# An antibody Fv against the epsilon subunit of ATP synthase

The target is the ATP synthase F1 epsilon subunit from the Patescibacteria group, or possibly one domain of it: MQINIVKVHGILWSGEADSVTVPAVEGELTVLPHHVPLVTALNHGRLVVKKDSKEIFTHDVDGGVLEVTEKSVTMLL

The starting binder is an antibody Fv: VH: QVQLVQSGAEVRKPGASVKVSCKASGDSFRRHAISWVRQAPGQGLEWMGGILSLFGLINYAQAFQGRVTITANESTSTAYMELSSLRSEDTAIYYCARNQEGEPPFFYWGAGTLVTVSS VL: DIQMTQSPSTLSASIGDRVTITCRASEGISDDLAWYQQKPGKAPKLLIYKASTLQSGAPSRFSGSGSGTDFTLTISSLQPDDFATYYCQQYKSDALTFGGGTKLEIK

Here is the predicted structure of the unmutated complex.
């Protein structure tokens, strides 16, 4: 699944991955391929992107928005 | 081999507007934010705002809200910064700058455009 | 906006000296901090990002440290080419801010 991790001043990370785990306001959320569409706010915490059972990108998050669509998962931090 | 080429020096009177261009070459224009940073004579660096075309994101520094307009033309790989209601304090060198892949800090810089505001 | 306080504003040093320049953020910025070098009449040049990662092509005598609010740029043995103005910059928030600069002069 396509992941985009973006700030207004640049793309932090973009690529294919198996999952992303985010600190959503309702609790920790792991997004897998074919997840239903959603939009939610992010809390303070750790963002983790995994591929082939390995953490390929991590980032400390202080808020933002997660958008899951049929085509991609985008986080505006 | 990313290169940022800025338009030439400008002279304006107080109350006018100025528009500075920044043409990017090299890799994908849409995927990289272009920011504008100014430096008045003998002063420090001041970020004005930036644009990330791929996601339609435009952000302005609070000090310039209402006076600055940042746009881009993707077909020419050119970003623009327009500053209105010019004052003598706006006399500065205006830089465009761009991040390197995967990191937000400004690795690529234009040579700067001197804007002089005088009566 | 996050205020970046840089000190000292001017520093005099001799070739071969170990030099430290500090930068303090008004709130926590994790390690989202860059250091730039600027010589007169030229655009700034990125030296360090993520507080401690040396940019490719930057001299190894430059190092950065810190996290949270307190950051340091160190030049281990000052060379003639290092006399310049140095700026820190946070990129944690959407409103990017620079420190006031440190002018490094020959003693």

HC and LC mark the binder's heavy and light chains, residues without either label belong to the target, and numbering runs sequentially along each chain. The site centres on a loop, Val8 and His9, and the strands flanking it. HC Phe55 and HC Leu57 cover a largely hydrophobic surface on one side, while LC Lys92 forms a backbone hydrogen bond to Lys7 and a salt bridge with Asp62. Every structure and every effect on binding described here comes from computation, not experiment.

## The strand from Gly10 to Leu12

The first design carries HC L52Y, replacing a CDR-H2 leucine that rests against Gly10. I would call it a predicted loss for binding. The complex cannot be modelled with confidence, perhaps because a tyrosine ring is too large to lie so close to the target's backbone.

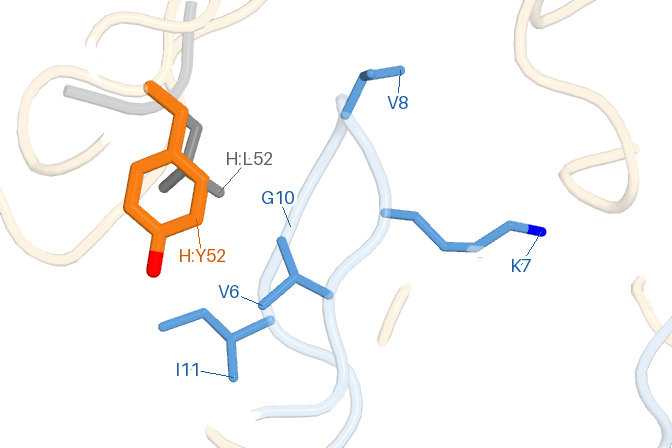
HC L52Y laid onto the earlier pose beside Val6, Lys7, Val8, Gly10 and Ile11, with the old side chain gray, the new one orange and target residues blue. Only one of the repeated predictions is pictured each time, with dashes for its possible hydrogen bonds; the text counts only contacts that most of the models share.

HC G102L adds a side chain to a CDR-H3 glycine that only grazes Ile11 and Leu12. The binder ends up with about the same predicted affinity, and the starting design remains the current lead. The leucine merely brushes those residues and Gly10, while HC Pro104 loses Leu12, so the added bulk seems to buy little.

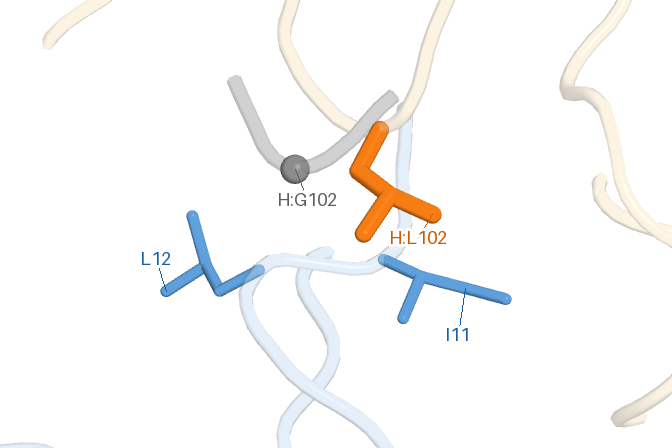
HC G102L with Ile11 and Leu12.

HC R31F replaces a CDR-H1 arginine that lies against Ile11. With it, the binder is predicted to hold the target less avidly. No reliable pose emerges, but a rigid ring may be unable to follow the path of the flexible arginine.

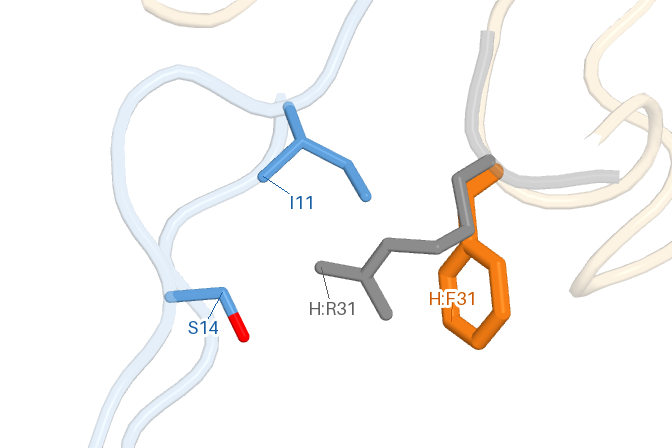
HC R31F laid onto the earlier pose near Ile11 and Ser14.

The next design pairs HC R31S with HC L52I, altering the contacts with Ile11 and Gly10 together. The pair counts as a loss in predicted binding. Its placement is uncertain, and the effect of shortening one side chain cannot be separated from that of changing the other's branching.

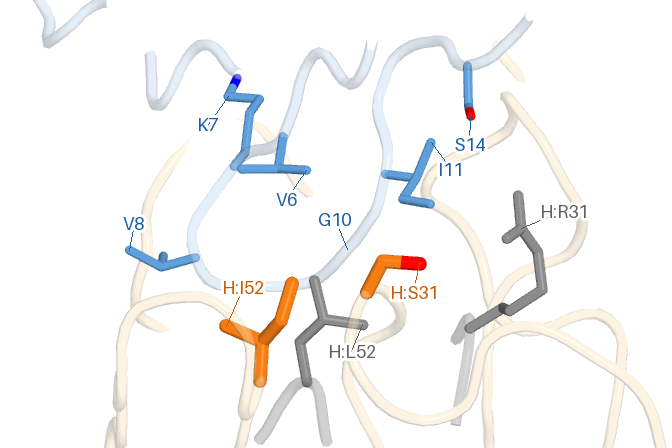
HC L52I and HC R31S with Val6, Lys7, Val8, Gly10, Ile11 and Ser14.

HC P104L changes a CDR-H3 proline that contacts His9 and Leu12. The binder ends up binding far better in the model, and this design becomes the current lead. The leucine spans Lys7, Gly10 and Leu12, probably filling space that the compact proline cannot reach. HC Trp47 now meets His9, as does a backbone hydrogen bond from LC Asp94, although LC Tyr91 loses its bond to Lys7.

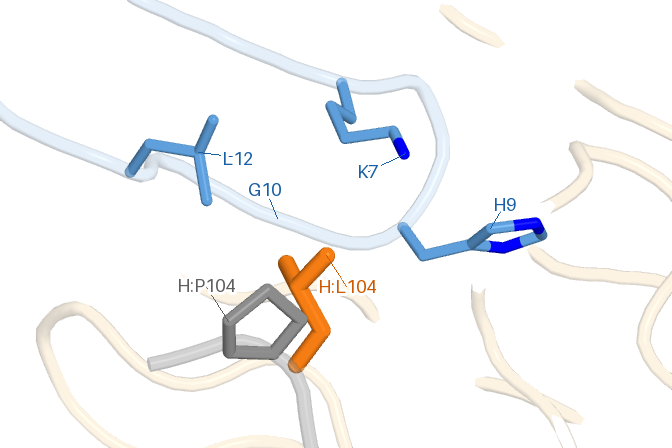
HC P104L with Lys7, His9, Gly10 and Leu12.

## CDR-H2 and the neighbouring CDR-H1

HC L57N puts an amide in place of the leucine covering Val8 and Leu76. With this mutation, the binder is expected to bind far less avidly. The asparagine keeps Val8 but loses Leu76, and a new contact between HC Asn59 and His9 does not compensate. A polar group is probably a poor cover for these aliphatic side chains.

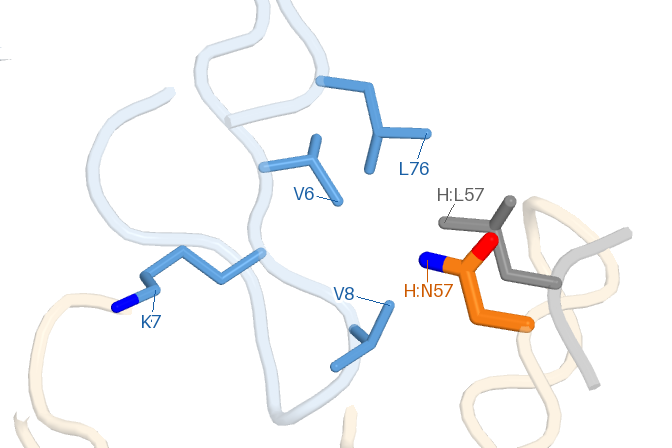
HC L57N with Val6, Lys7, Val8 and Leu76.

HC R31I returns to the arginine on Ile11, this time with an aliphatic replacement. I would class it as a predicted setback for binding. The isoleucine hardly reaches Ile11. Taken with the phenylalanine result, this suggests that length and flexibility matter more here than hydrophobicity.

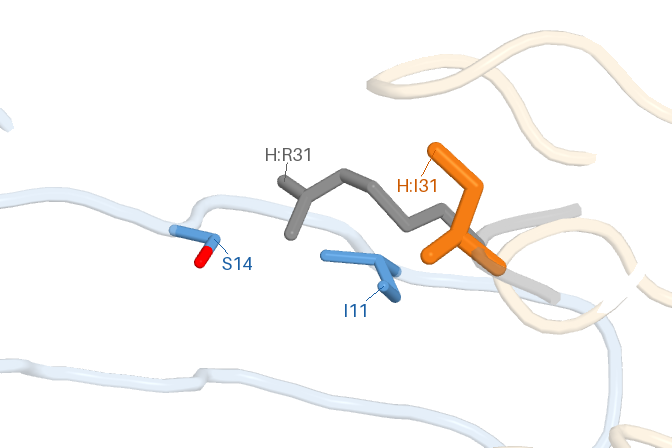
HC R31I with Ile11 and Ser14.

HC F55H is next combined with HC L57N. The original phenylalanine contacts Asn4, Val6, Ile11 and Thr74, and the leucine contacts Val8 and Leu76. The binder ends up with far weaker computed binding and no dependable pose. Both mutations make a hydrophobic contact more polar, but HC L57N is very costly alone, so the histidine's share is unknown.

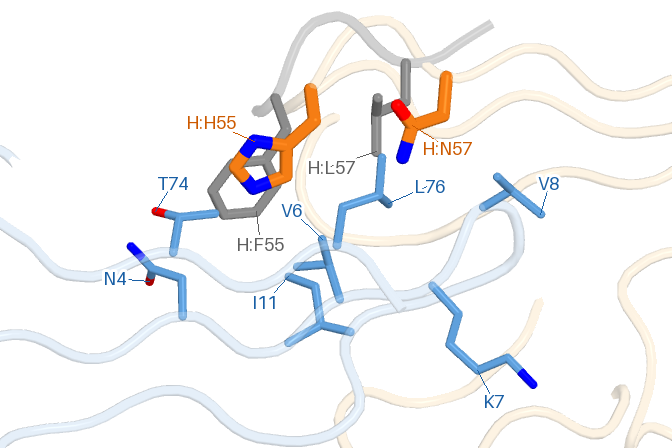
HC F55H and HC L57N with Asn4, Val6, Lys7, Val8, Ile11, Thr74 and Leu76.

HC L57F places a larger hydrophobic residue at the position over Val8 and Leu76. By prediction, the binder may well hold the target just as before, and the current lead is retained. The ring keeps both contacts and adds Val6 and Lys7, but HC Trp47 and LC Asp94 lose their interactions with His9. The gains and losses plausibly cancel.

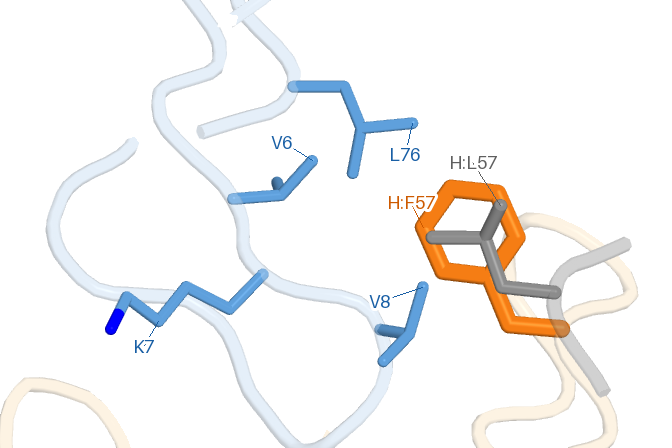
HC L57F with Val6, Lys7, Val8 and Leu76.

HC L52N exchanges the leucine on Gly10 for a polar residue of similar size. I would call this a large loss in predicted binding. The asparagine donates a hydrogen bond to the backbone of Lys7, which apparently cannot repay the lost packing and the cost of burying an amide. Since tyrosine also fares poorly, both shape and nonpolar character seem to count.

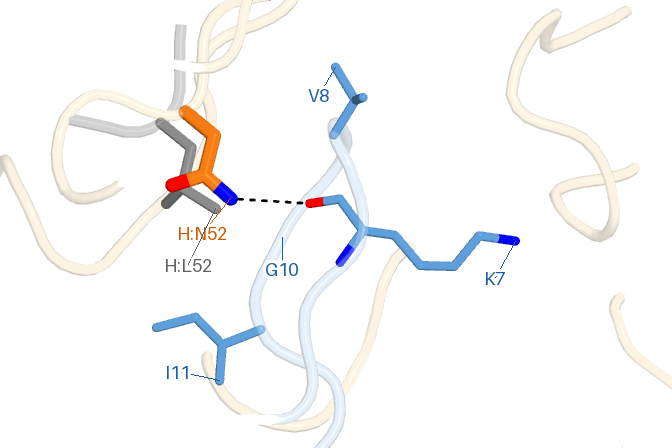
HC L52N with Lys7, Val8, Gly10 and Ile11.

## CDR-H3 and the surroundings of His9

HC E101Y and HC F106L together change two CDR-H3 residues that have no stable contact with the target. The binder ends up binding better in the model, and both mutations pass into the current lead. The tyrosine lies against Ile11 and Trp13 and hydrogen bonds to the backbone of Ser14, while HC Arg31 also gains a bond to Ser14. HC Leu106 stays out of contact. The tyrosine is the likelier source of the gain, though this design cannot separate the two.

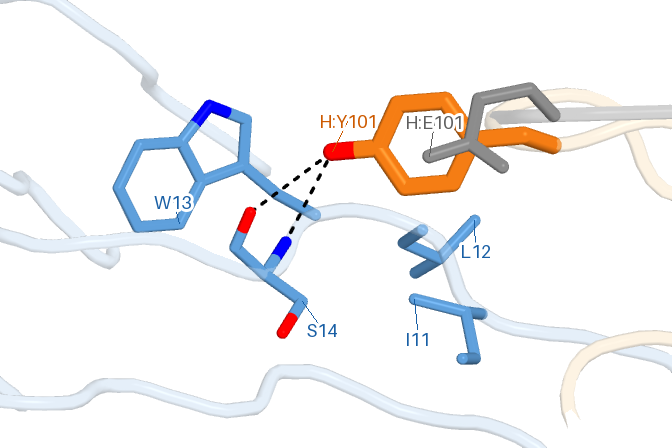
HC E101Y with Ile11, Leu12, Trp13 and Ser14.

HC Y101V shortens that tyrosine on Ile11, Trp13 and Ser14, leaving HC Leu106 in place. With valine, the binder is predicted to bind less avidly. The side chain reaches only Ile11, both bonds to Ser14 disappear, and HC Trp47 leaves His9. New hydrogen bonds to His9 from HC Asn99 and LC Ser93 do not make up the difference. This supports a contribution from the tyrosine itself, probably through its long ring and hydroxyl group.

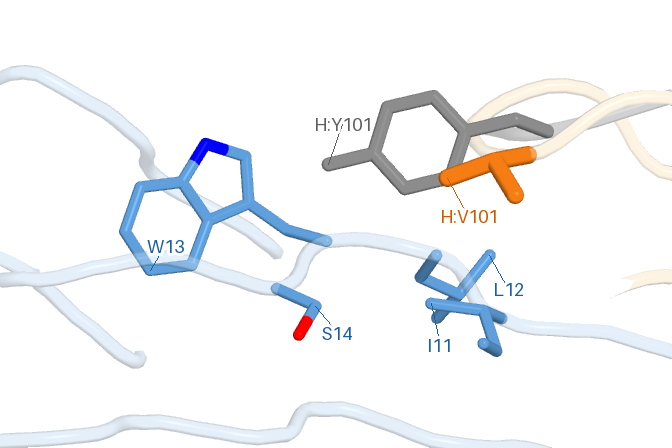
HC Y101V with Ile11, Leu12, Trp13 and Ser14.

HC S35R lengthens a CDR-H1 serine that scarcely reaches His9. I would count it a predicted gain for binding, and the design becomes the current lead. The arginine both lies against His9 and hydrogen bonds to it, suggesting that a long donor side chain bridges a gap that serine leaves open.

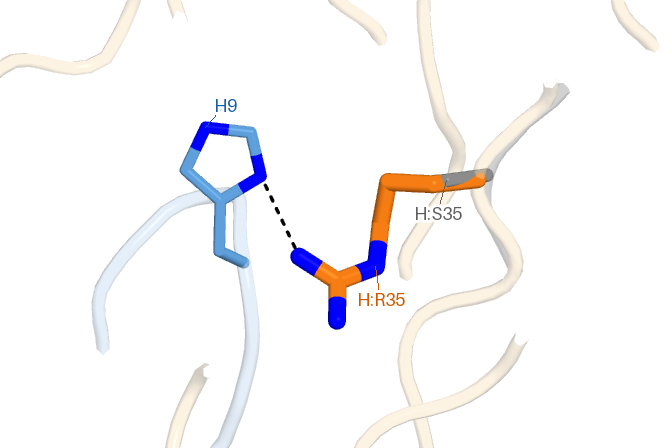
HC S35R with His9.

HC F55T is paired with HC N99Y. The phenylalanine covers Asn4, Val6, Ile11 and Thr74, whereas the asparagine sits at the very edge of contact with His9, Gly10 and Ile11. Predicted binding ends up far worse, and the model settles on no trustworthy arrangement. The threonine may leave the strands uncovered, or the tyrosine may crowd the loop, but neither is tested alone.

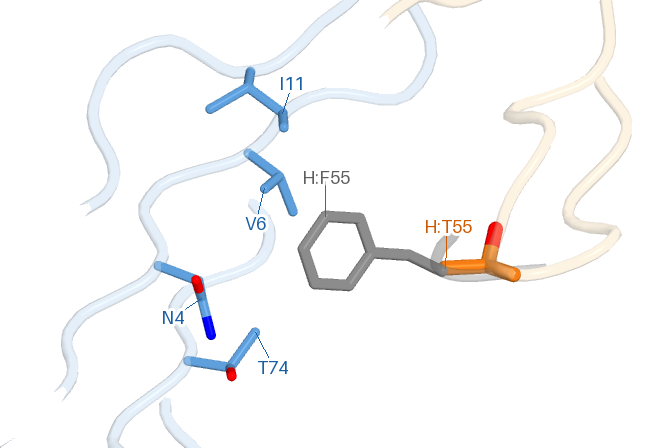
HC F55T laid onto the earlier pose with Asn4, Val6, Ile11 and Thr74.

HC L104D introduces a charge in place of the leucine that now touches Lys7, His9, Gly10 and Leu12. With aspartate, the binder is expected to bind far less avidly. It forms a salt bridge with Lys7 and still touches His9, but gives up Gly10 and Leu12, and LC Lys92 loses its backbone bond to Lys7. Nonpolar packing appears to be worth more here than a complementary charge.

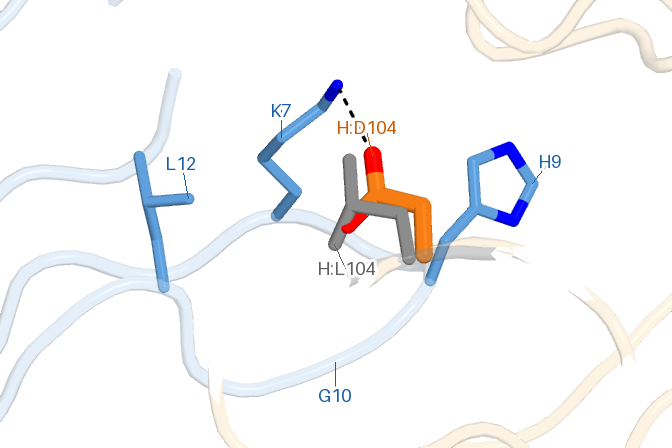
HC L104D with Lys7, His9, Gly10 and Leu12.

## The interface as a whole

The best design carries HC S35R, E101Y, P104L and F106L, has a confidently modelled interface, and is predicted to bind far better than the starting Fv: VH: QVQLVQSGAEVRKPGASVKVSCKASGDSFRRHAIRWVRQAPGQGLEWMGGILSLFGLINYAQAFQGRVTITANESTSTAYMELSSLRSEDTAIYYCARNQYGELPLFYWGAGTLVTVSS VL: DIQMTQSPSTLSASIGDRVTITCRASEGISDDLAWYQQKPGKAPKLLIYKASTLQSGAPSRFSGSGSGTDFTLTISSLQPDDFATYYCQQYKSDALTFGGGTKLEIK

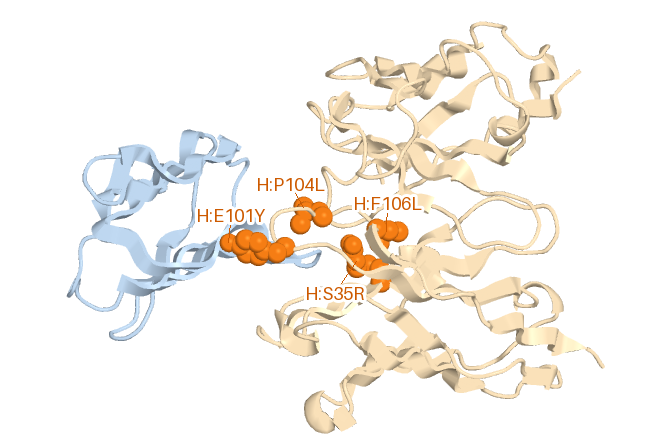
The whole final complex, with the target pale blue, the binder pale orange and side chains that differ from the start as orange spheres.

The predictions favor close nonpolar packing on both sides of the target loop. Leucine suits HC 104, against Lys7, Gly10 and Leu12, and HC 52, against Gly10. Either leucine or phenylalanine serves at HC 57, over Val8 and Leu76. HC Phe55 seems worth keeping for its broad contact, although it is changed only alongside other mutations.

Elsewhere, the model prefers long side chains that can both pack and hydrogen bond: tyrosine at HC 101 for Ile11, Trp13 and Ser14, arginine at HC 35 for His9, and arginine at HC 31 beside Ile11. LC Lys92, Asp94 and Leu96, never mutated, complete the contacts with Lys7, Val8, His9 and Asp62.

The predictions disfavor tyrosine at HC 52, phenylalanine or isoleucine at HC 31, and valine at HC 101. Above all, they argue against trading the leucines at HC 52, 57 and 104 for small polar or charged residues, even where the replacement gains a hydrogen bond or a salt bridge.